# A nanobody against the strand surface of NapD

The surface that this nanobody covered on the Rhizobium chaperone NapD was made mostly of β-strands, with hydrophobic side chains lying among polar and charged ones. All structures and binding effects described here were computed, and none was measured.

Target sequence: MVDAPAVWHISSAVVVAHPARAVEVAATIARFPDVEVHAVSGSKIVIVIEGERLGALGDRLIEISALAGVVSANMVFEQTMPQENTP

Starting nanobody: QVQLQESGGGLVQPGGSLRLSCAASGLTSTTVISSWYRQAPGKERELVATTISTGRSTQYADSVKGRFTISRDNAKNTVSLQMNSLKPEDTAVYYCNLNVISGGGSESYWGQGTQVTVSS

Backbone model:
């Protein structure tokens, strides 16, 4: 089977957490290697997620949404950058 | 109310350099992702370079890797594209694009574009 062309996914997402737990949740999220915490303000945590496969980004958001203190985690922006894959 | 002003385009010989800048005014929210796109006549707009506002992740289209460098000045809300070793195929209108988080959602702002022409 021929793989799809390689792309790099870069997305921003908003994670809503209980306000008393937002700093704690942000620290937990920051440990994921594919996630950068951009800002924490009240109940909202702005993150950037990136990687080679869109499914992996989605899986990470599901994992974040299941963390204690998280109300929701939603991707709000996405773009892709084609990458050359050399075997 | 939000306006992006691009500058730095022009006519240059092959092998030359240009530096594009994009200054944002009227922003009241946090810019998260900054990008440069380009569109040549008769072609679709393509993503050329992108960076997150922290600068920790920066990505380039393969056609410009090693020649172009995107950078961002968070204090001035400006994003720049240093273009070196320019080729005729880099001829296009270049657009800056900002992803901004506001009120739990995102907004995408575009500049009007600046022409880059690479010709001997």
């Amino acid at each position: 089977m021929v793989d799809a062309p390689a792309v790099w996914h870069i997305s921003s997402a908003v994670v809503v957490a209980h306000p008393a737990r937002a700093v704690e949740v942000a620290a937990t999220i920051a440990r994921f290697p594919d996630v950068e915490v951009h800002a924490v303000s009240g109940s909202k945590i702005v993150i950037v997620i990136e990687g080679e496969r869109l499914g992996a980004l989605g899986d990470r958001l599901i994992e974040i949404s299941a963390l204690a203190g998280v109300v929701s985690a939603n991707m709000v922006f996405e773009q892709t950058m084609p990458q050359e894959n050399t075997p | 109310q939000v306006q992006l002003q691009e500058s730095g385009g022009g006519l240059v010989q092959p092998g030359g350099s240009l530096r594009l800048s994009c200054a944002a005014s009227g922003l009241t929210s946090t810019t998260v992702i900054s990008s440069w796109y380009r569109q040549a006549p008769g072609k679709e707009r393509e993503l050329v370079a992108t960076t997150i506002s922290t600068g920790r992740s920066t990505q380039y289209a393969d056609s410009v890797k090693g020649r172009f460098t995107i950078s961002r000045d968070n204090a001035k809300n400006t994003v720049s594209l240093q273009m070196n070793s320019l080729k005729p195929e880099d001829t296009a209108v270049y657009y800056c694009n900002l992803n901004v988080i506001s009120g739990g959602g995102s907004e995408s702002y575009w500049g009007q574009g600046t022409q880059v022409t690479v010709s001997s």

Residues are numbered sequentially along each chain, without an antibody numbering scheme. Every change was made in the binder and judged against the working design, the best one up to that point.

## CDR3 and the CDR2 contacts

The first change, p.Gly105Ser, replaced a CDR3 residue with no steady target contact. It was expected to raise affinity, and it entered the working design. Ser105 made no steady contact either, and binder Ile101 lost its packing on target Val14. The contacts did not explain the gain, though serine may have limited the loop's flexibility.

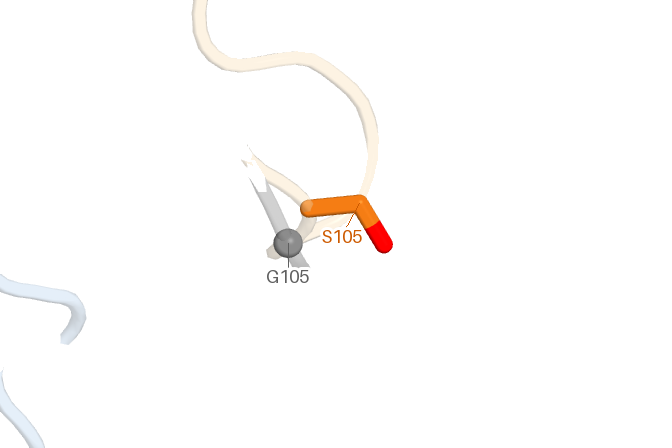
The site of p.Gly105Ser, with no target residue near enough to draw; close-ups show old side chains in gray, new ones in orange and target residues in blue. Here and below, any dashes link polar atoms that lie close in one sampled model; only those that persist from model to model count as bonds in the text.

In CDR2, p.Gln59Phe replaced a glutamine that lay against target Trp8, Ile10 and Met81. Afterwards, predicted affinity was far lower, and the complex could not be modelled with confidence. Despite the hydrophobic neighbours, a rigid ring may have fitted poorly where a flexible, polar chain had been.

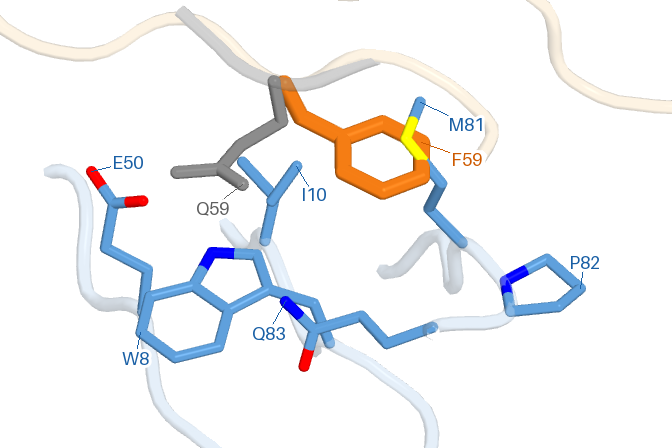
The p.Gln59Phe variant laid onto the earlier pose, with target Trp8, Ile10, Glu50, Met81, Pro82 and Gln83.

Before p.Thr50Val/p.Gly103Val, binder Thr50 touched target Ile10 and hydrogen-bonded to Gln79, while the Gly103 backbone bonded to target Lys44. With the pair introduced, the prediction was looser binding. Val50 met Trp8 instead, and Val103 rested on Lys44 and Val46. Both hydrogen bonds disappeared, as did one from binder Ser53 to target His38. The added hydrophobic contact probably did not repay these losses, but neither change was tested alone.

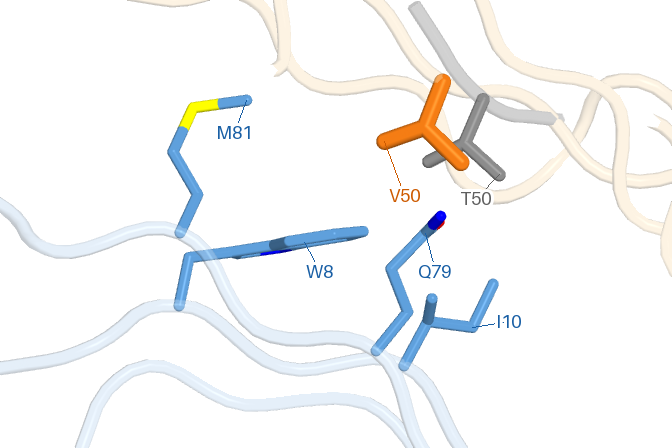
The p.Thr50Val change with target Trp8, Ile10, Gln79 and Met81.

The pair p.Thr54Ser/p.Ser105Gly altered a CDR2 threonine that only grazed target Glu36 and restored glycine at the contact-free CDR3 position. The binder was predicted to bind about the same, so the working design stood. Ser54 formed a hydrogen bond to Glu36, which may have offset giving up Ser105.

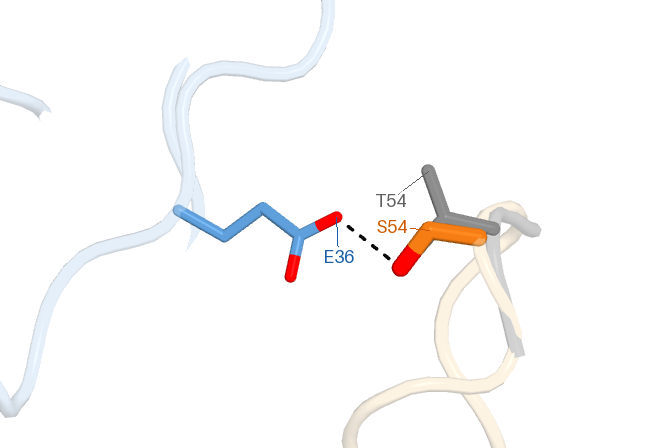
The p.Thr54Ser change beside target Glu36.

Next, p.Thr54Tyr/p.Ser57Ala replaced that same threonine and a serine that hydrogen-bonded to target Glu50. It was expected to lower affinity greatly, and no reliable pose emerged. Tyrosine may have crowded the loop, and alanine had no hydroxyl to offer the glutamate; either could have been responsible.

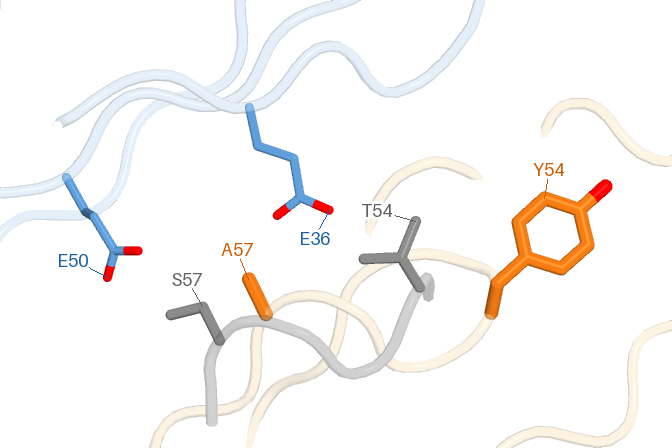
The p.Thr54Tyr/p.Ser57Ala changes with target Glu36 and Glu50.

## Around target Phe77, Gln79 and Ser12

In p.Ile33Leu/p.Thr54Arg, the CDR1 isoleucine had rested on target Phe77, and Thr54 had lightly touched Glu36. Modelled affinity after the changes was lower, with the binder's placement uncertain. Leucine's different branching or arginine's bulk may have interfered. A positive charge near Glu36 was evidently not enough in this combination.

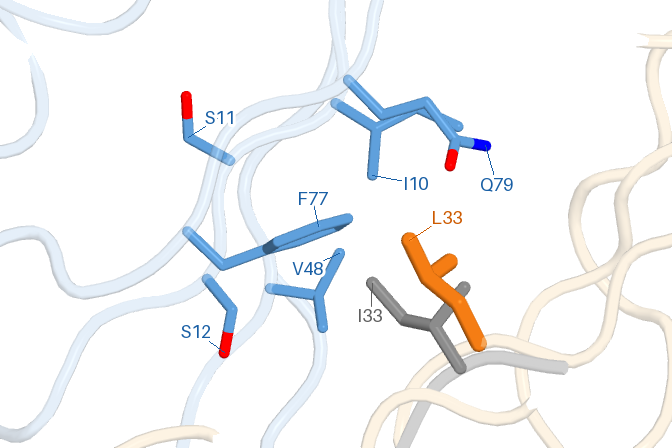
The p.Ile33Leu change among target Ile10, Ser11, Ser12, Val48, Phe77 and Gln79.

The change p.Thr50Arg removed the threonine that contacted target Ile10 and bonded to Gln79. The forecast was much looser binding, without a dependable structure. A long, charged chain probably could not fit this partly hydrophobic site. Like valine earlier, it also lacked threonine's hydroxyl.

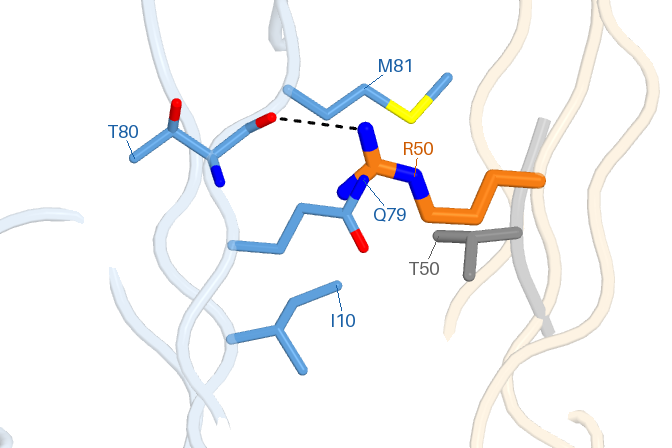
The p.Thr50Arg change with target Ile10, Gln79, Thr80 and Met81.

In CDR3, p.Asn99Asp altered an asparagine that hydrogen-bonded to target Ser12 and lay against Phe77. It made the binder far worse in predicted binding and left no trustworthy pose. Since the two side chains are nearly the same shape, the likely cause was a negative charge beside the aromatic ring, or loss of the amide's hydrogen-bond donor.

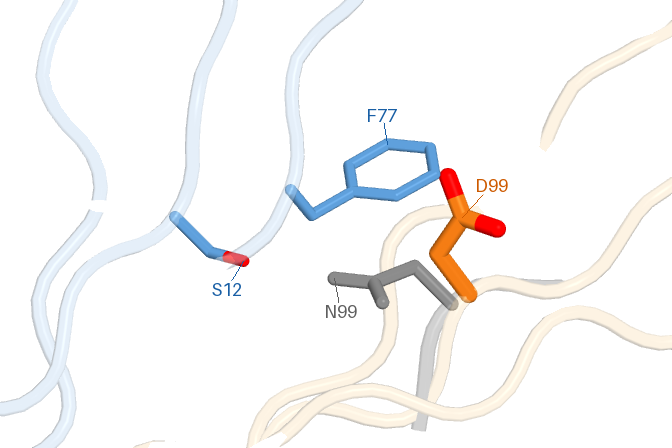
The p.Asn99Asp variant laid onto the earlier pose, with target Ser12 and Phe77.

## Target His38 and the glutamates

The CDR1 change p.Thr31Pro replaced a residue whose backbone hydrogen-bonded to target His38. It was expected to raise affinity greatly and was carried forward. Pro31 scarcely met His38, but the backbone of binder Thr30 now bonded to it. Proline restricts backbone rotation, so it may have held CDR1 in a shape suited to binding.

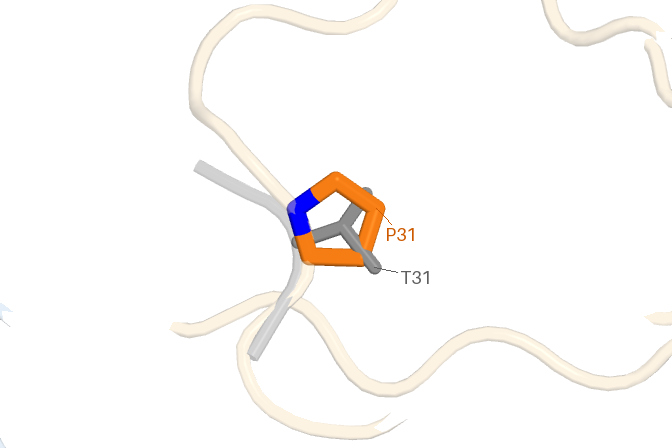
The site of p.Thr31Pro, with no target residue close enough to draw.

Binder Ile52 sat against target Glu36 and Val48. After p.Ile52Thr, computed affinity was about the same, and the change was not kept. Thr52 preserved that packing, and both it and binder Thr54 hydrogen-bonded to Glu36, while binder Arg56 lost its salt bridge to that glutamate. The gains and the loss plausibly cancelled.

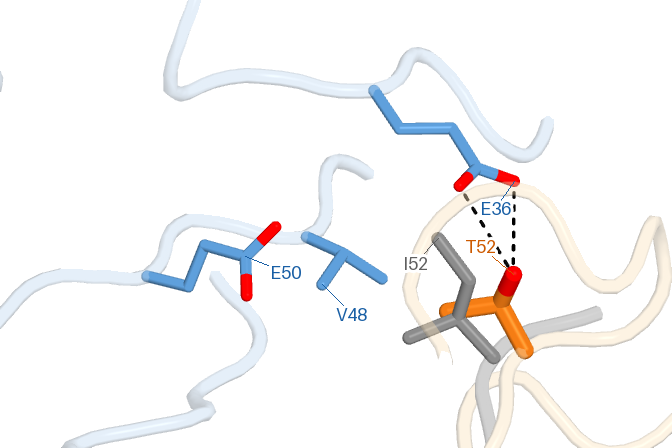
The p.Ile52Thr change with target Glu36, Val48 and Glu50.

The design p.Ile52Thr/p.Ser57Thr repeated that change and also replaced the serine bonded to target Glu50. The prediction was tighter binding, and both threonines joined the working design. The exchange around Glu36 recurred, but Thr57 also bonded to Glu36 through backbone and side chain and packed against Val48. Binder Gln59 took up a hydrogen bond to Glu50. As Thr52 alone had been neutral, the gain pointed to Thr57, at least alongside Thr52. Threonine probably suited the site by offering a hydroxyl to the glutamate and a methyl group to the valine.

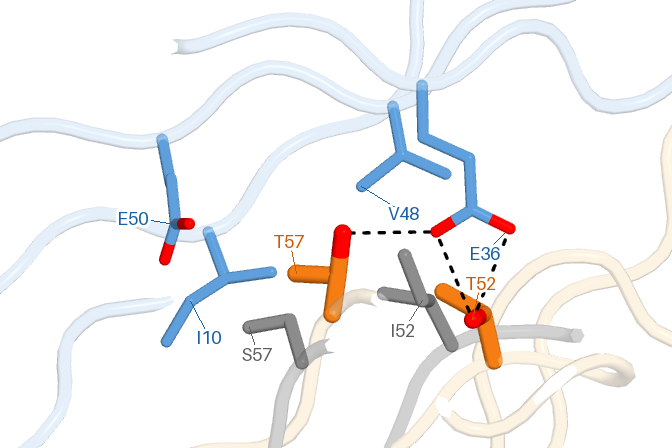
The p.Ile52Thr/p.Ser57Thr changes with target Ile10, Glu36, Val48 and Glu50.

Before p.Thr30Leu/p.Asn99Trp, binder Thr30 met target His38 through packing and a backbone bond, and Asn99 contacted Ser12 and Phe77. The pair made the binder worse in modelled binding. Leu30 kept only the backbone bond. Trp99 lay on Phe77 without bonding to Ser12, and binder Ile33 lost contact with target Ser11. Together with the aspartate result, this suggested a preference for a small neutral amide at 99, though Leu30 may have contributed.

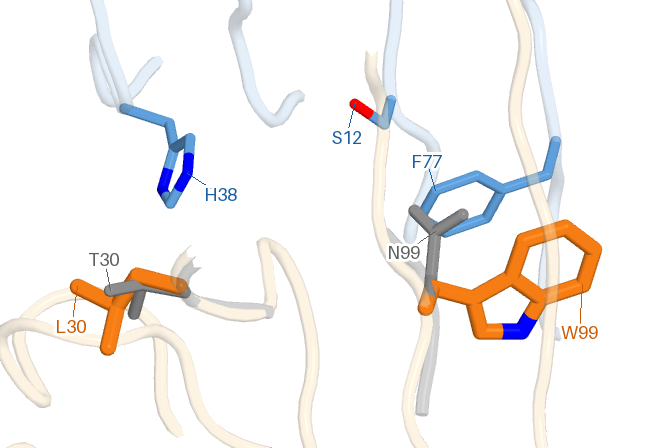
The p.Thr30Leu/p.Asn99Trp changes with target Ser12, His38 and Phe77.

## The hydrophobic patch under CDR3

The change p.Ile101Met replaced a side chain nestled against target Val14, Val46 and Val76. It was expected to leave affinity essentially intact and was not adopted. Methionine retained Val46 and Val76 but not Val14, while binder Gln59 gained contact with target Met81. The patch appeared to tolerate another hydrophobic chain of similar size.

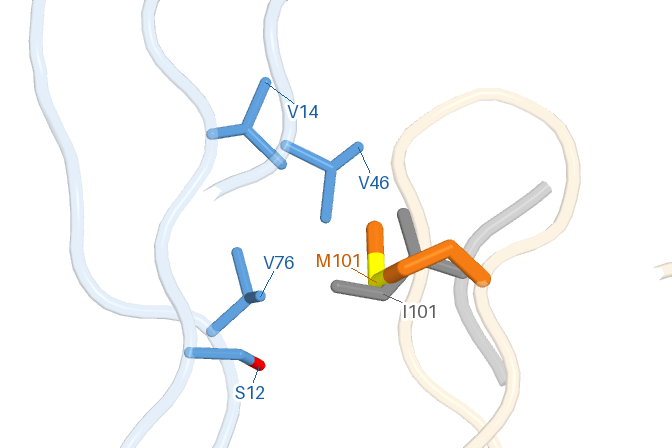
The p.Ile101Met change with target Ser12, Val14, Val46 and Val76.

In p.Gly103Ala/p.Ser108Thr, the glycine had bonded through its backbone to target Lys44, and the serine had just brushed Phe77. Predicted affinity afterwards was higher, and both changes were retained. Ala103 preserved the Lys44 bond, which the earlier design containing Val103 had lost, and Thr108 packed against Phe77. The added methyl groups may have steadied the loop and improved coverage of the ring, but their effects were not separated.

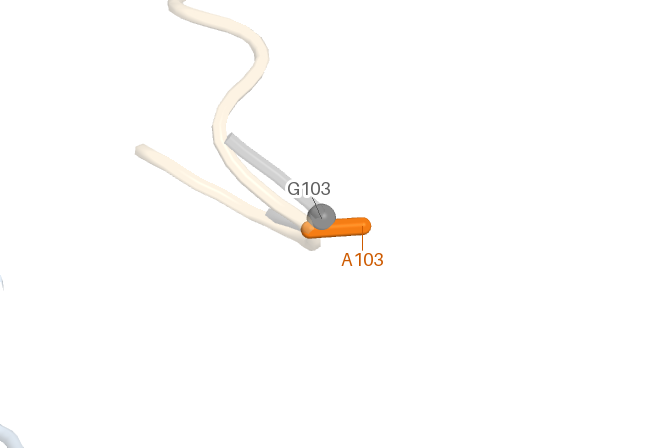
The site of p.Gly103Ala, with no target residue within drawing range.

## The edges of CDR1 and CDR2

Binder Thr30 leaned on target His38. With p.Thr30Pro introduced, the models showed steady binding, and the working design was unchanged. Pro30 made only faint contact with His38, while binder Gln59 gained packing on target Met81. The threonine's packing probably contributed little.

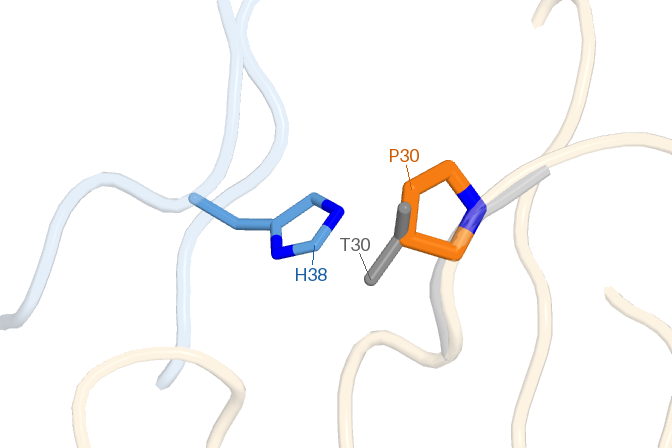
The p.Thr30Pro change beside target His38.

The change p.Arg56Ala shortened a side chain that lay along target Glu36 and hydrogen-bonded to the Val35 backbone. The binder was predicted to bind much as before, and arginine stayed. Ala56 hardly reached Glu36. The arginine may have been dispensable because nearby binder threonines already engaged that glutamate.

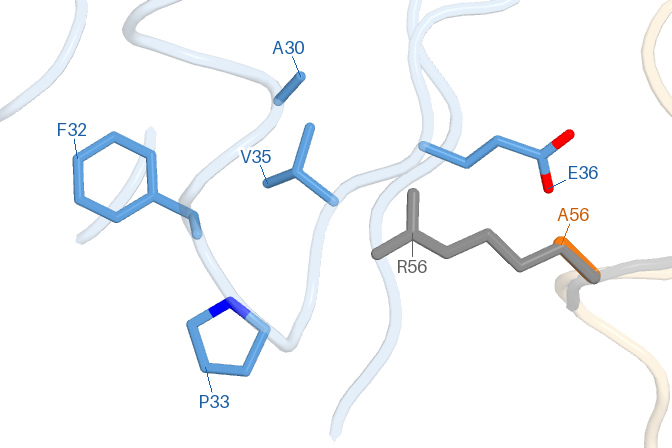
The p.Arg56Ala change with target Ala30, Phe32, Pro33, Val35 and Glu36.

The change p.Thr30Asp placed an acid where threonine had packed against target His38. It was expected to leave affinity about level and was not kept. Asp30 barely met the histidine, again suggesting that this side chain mattered little.

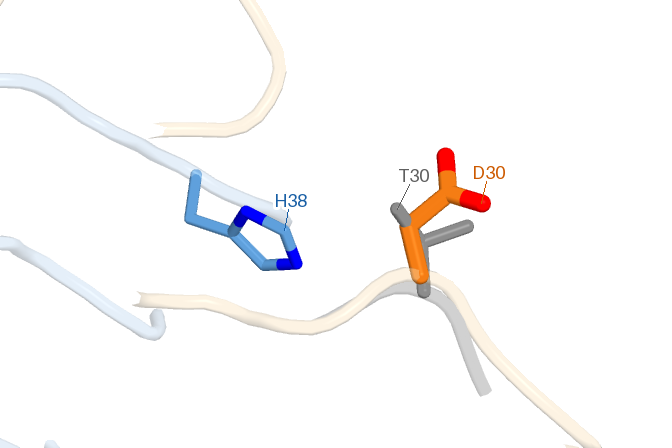
The p.Thr30Asp change beside target His38.

## What NapD asked of a binder

The best design carried p.Thr31Pro/p.Ile52Thr/p.Ser57Thr/p.Gly103Ala/p.Gly105Ser/p.Ser108Thr. It was predicted to bind far better than the starting nanobody, with a confidently modelled interface.

Best design: QVQLQESGGGLVQPGGSLRLSCAASGLTSTPVISSWYRQAPGKERELVATTTSTGRTTQYADSVKGRFTISRDNAKNTVSLQMNSLKPEDTAVYYCNLNVISAGSSETYWGQGTQVTVSS

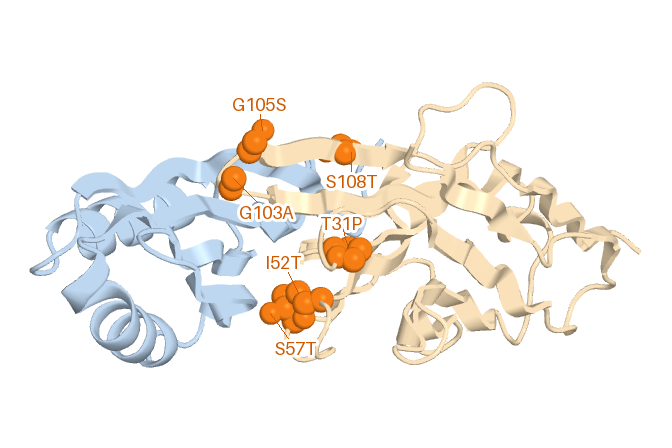
The whole final complex, with the target in pale blue, the binder in pale orange and side chains differing from the start as orange spheres.

The predictions favored compact side chains that combined packing with hydrogen bonding. Target Glu36 and Val48 suited threonines at binder positions 52 and 57, with Thr54 also bonding to the glutamate. Target Gln79 was held by binder Thr50 and by Ser35 and Tyr37, which were never varied. Binder Gln59 spanned target Trp8, Ile10 and Glu50, and the neutral amide of Asn99 served target Ser12.

Hydrophobic cover came from binder Ile33 and Thr108 on target Phe77, and from isoleucine or methionine at 101 on the valine patch. The favored loops had Pro31, Ser105 and a small residue at 103 that kept the backbone bond to target Lys44. Binder positions 30 and 56 appeared to allow some latitude.

The predictions argued most clearly against arginine at 50, phenylalanine at 59 and aspartate at 99. Paired changes also cast doubt on bulky residues at 54 and 99, leucine at 33, and trading the hydrogen bonds at 50, 57 or 103 for purely hydrophobic side-chain contact.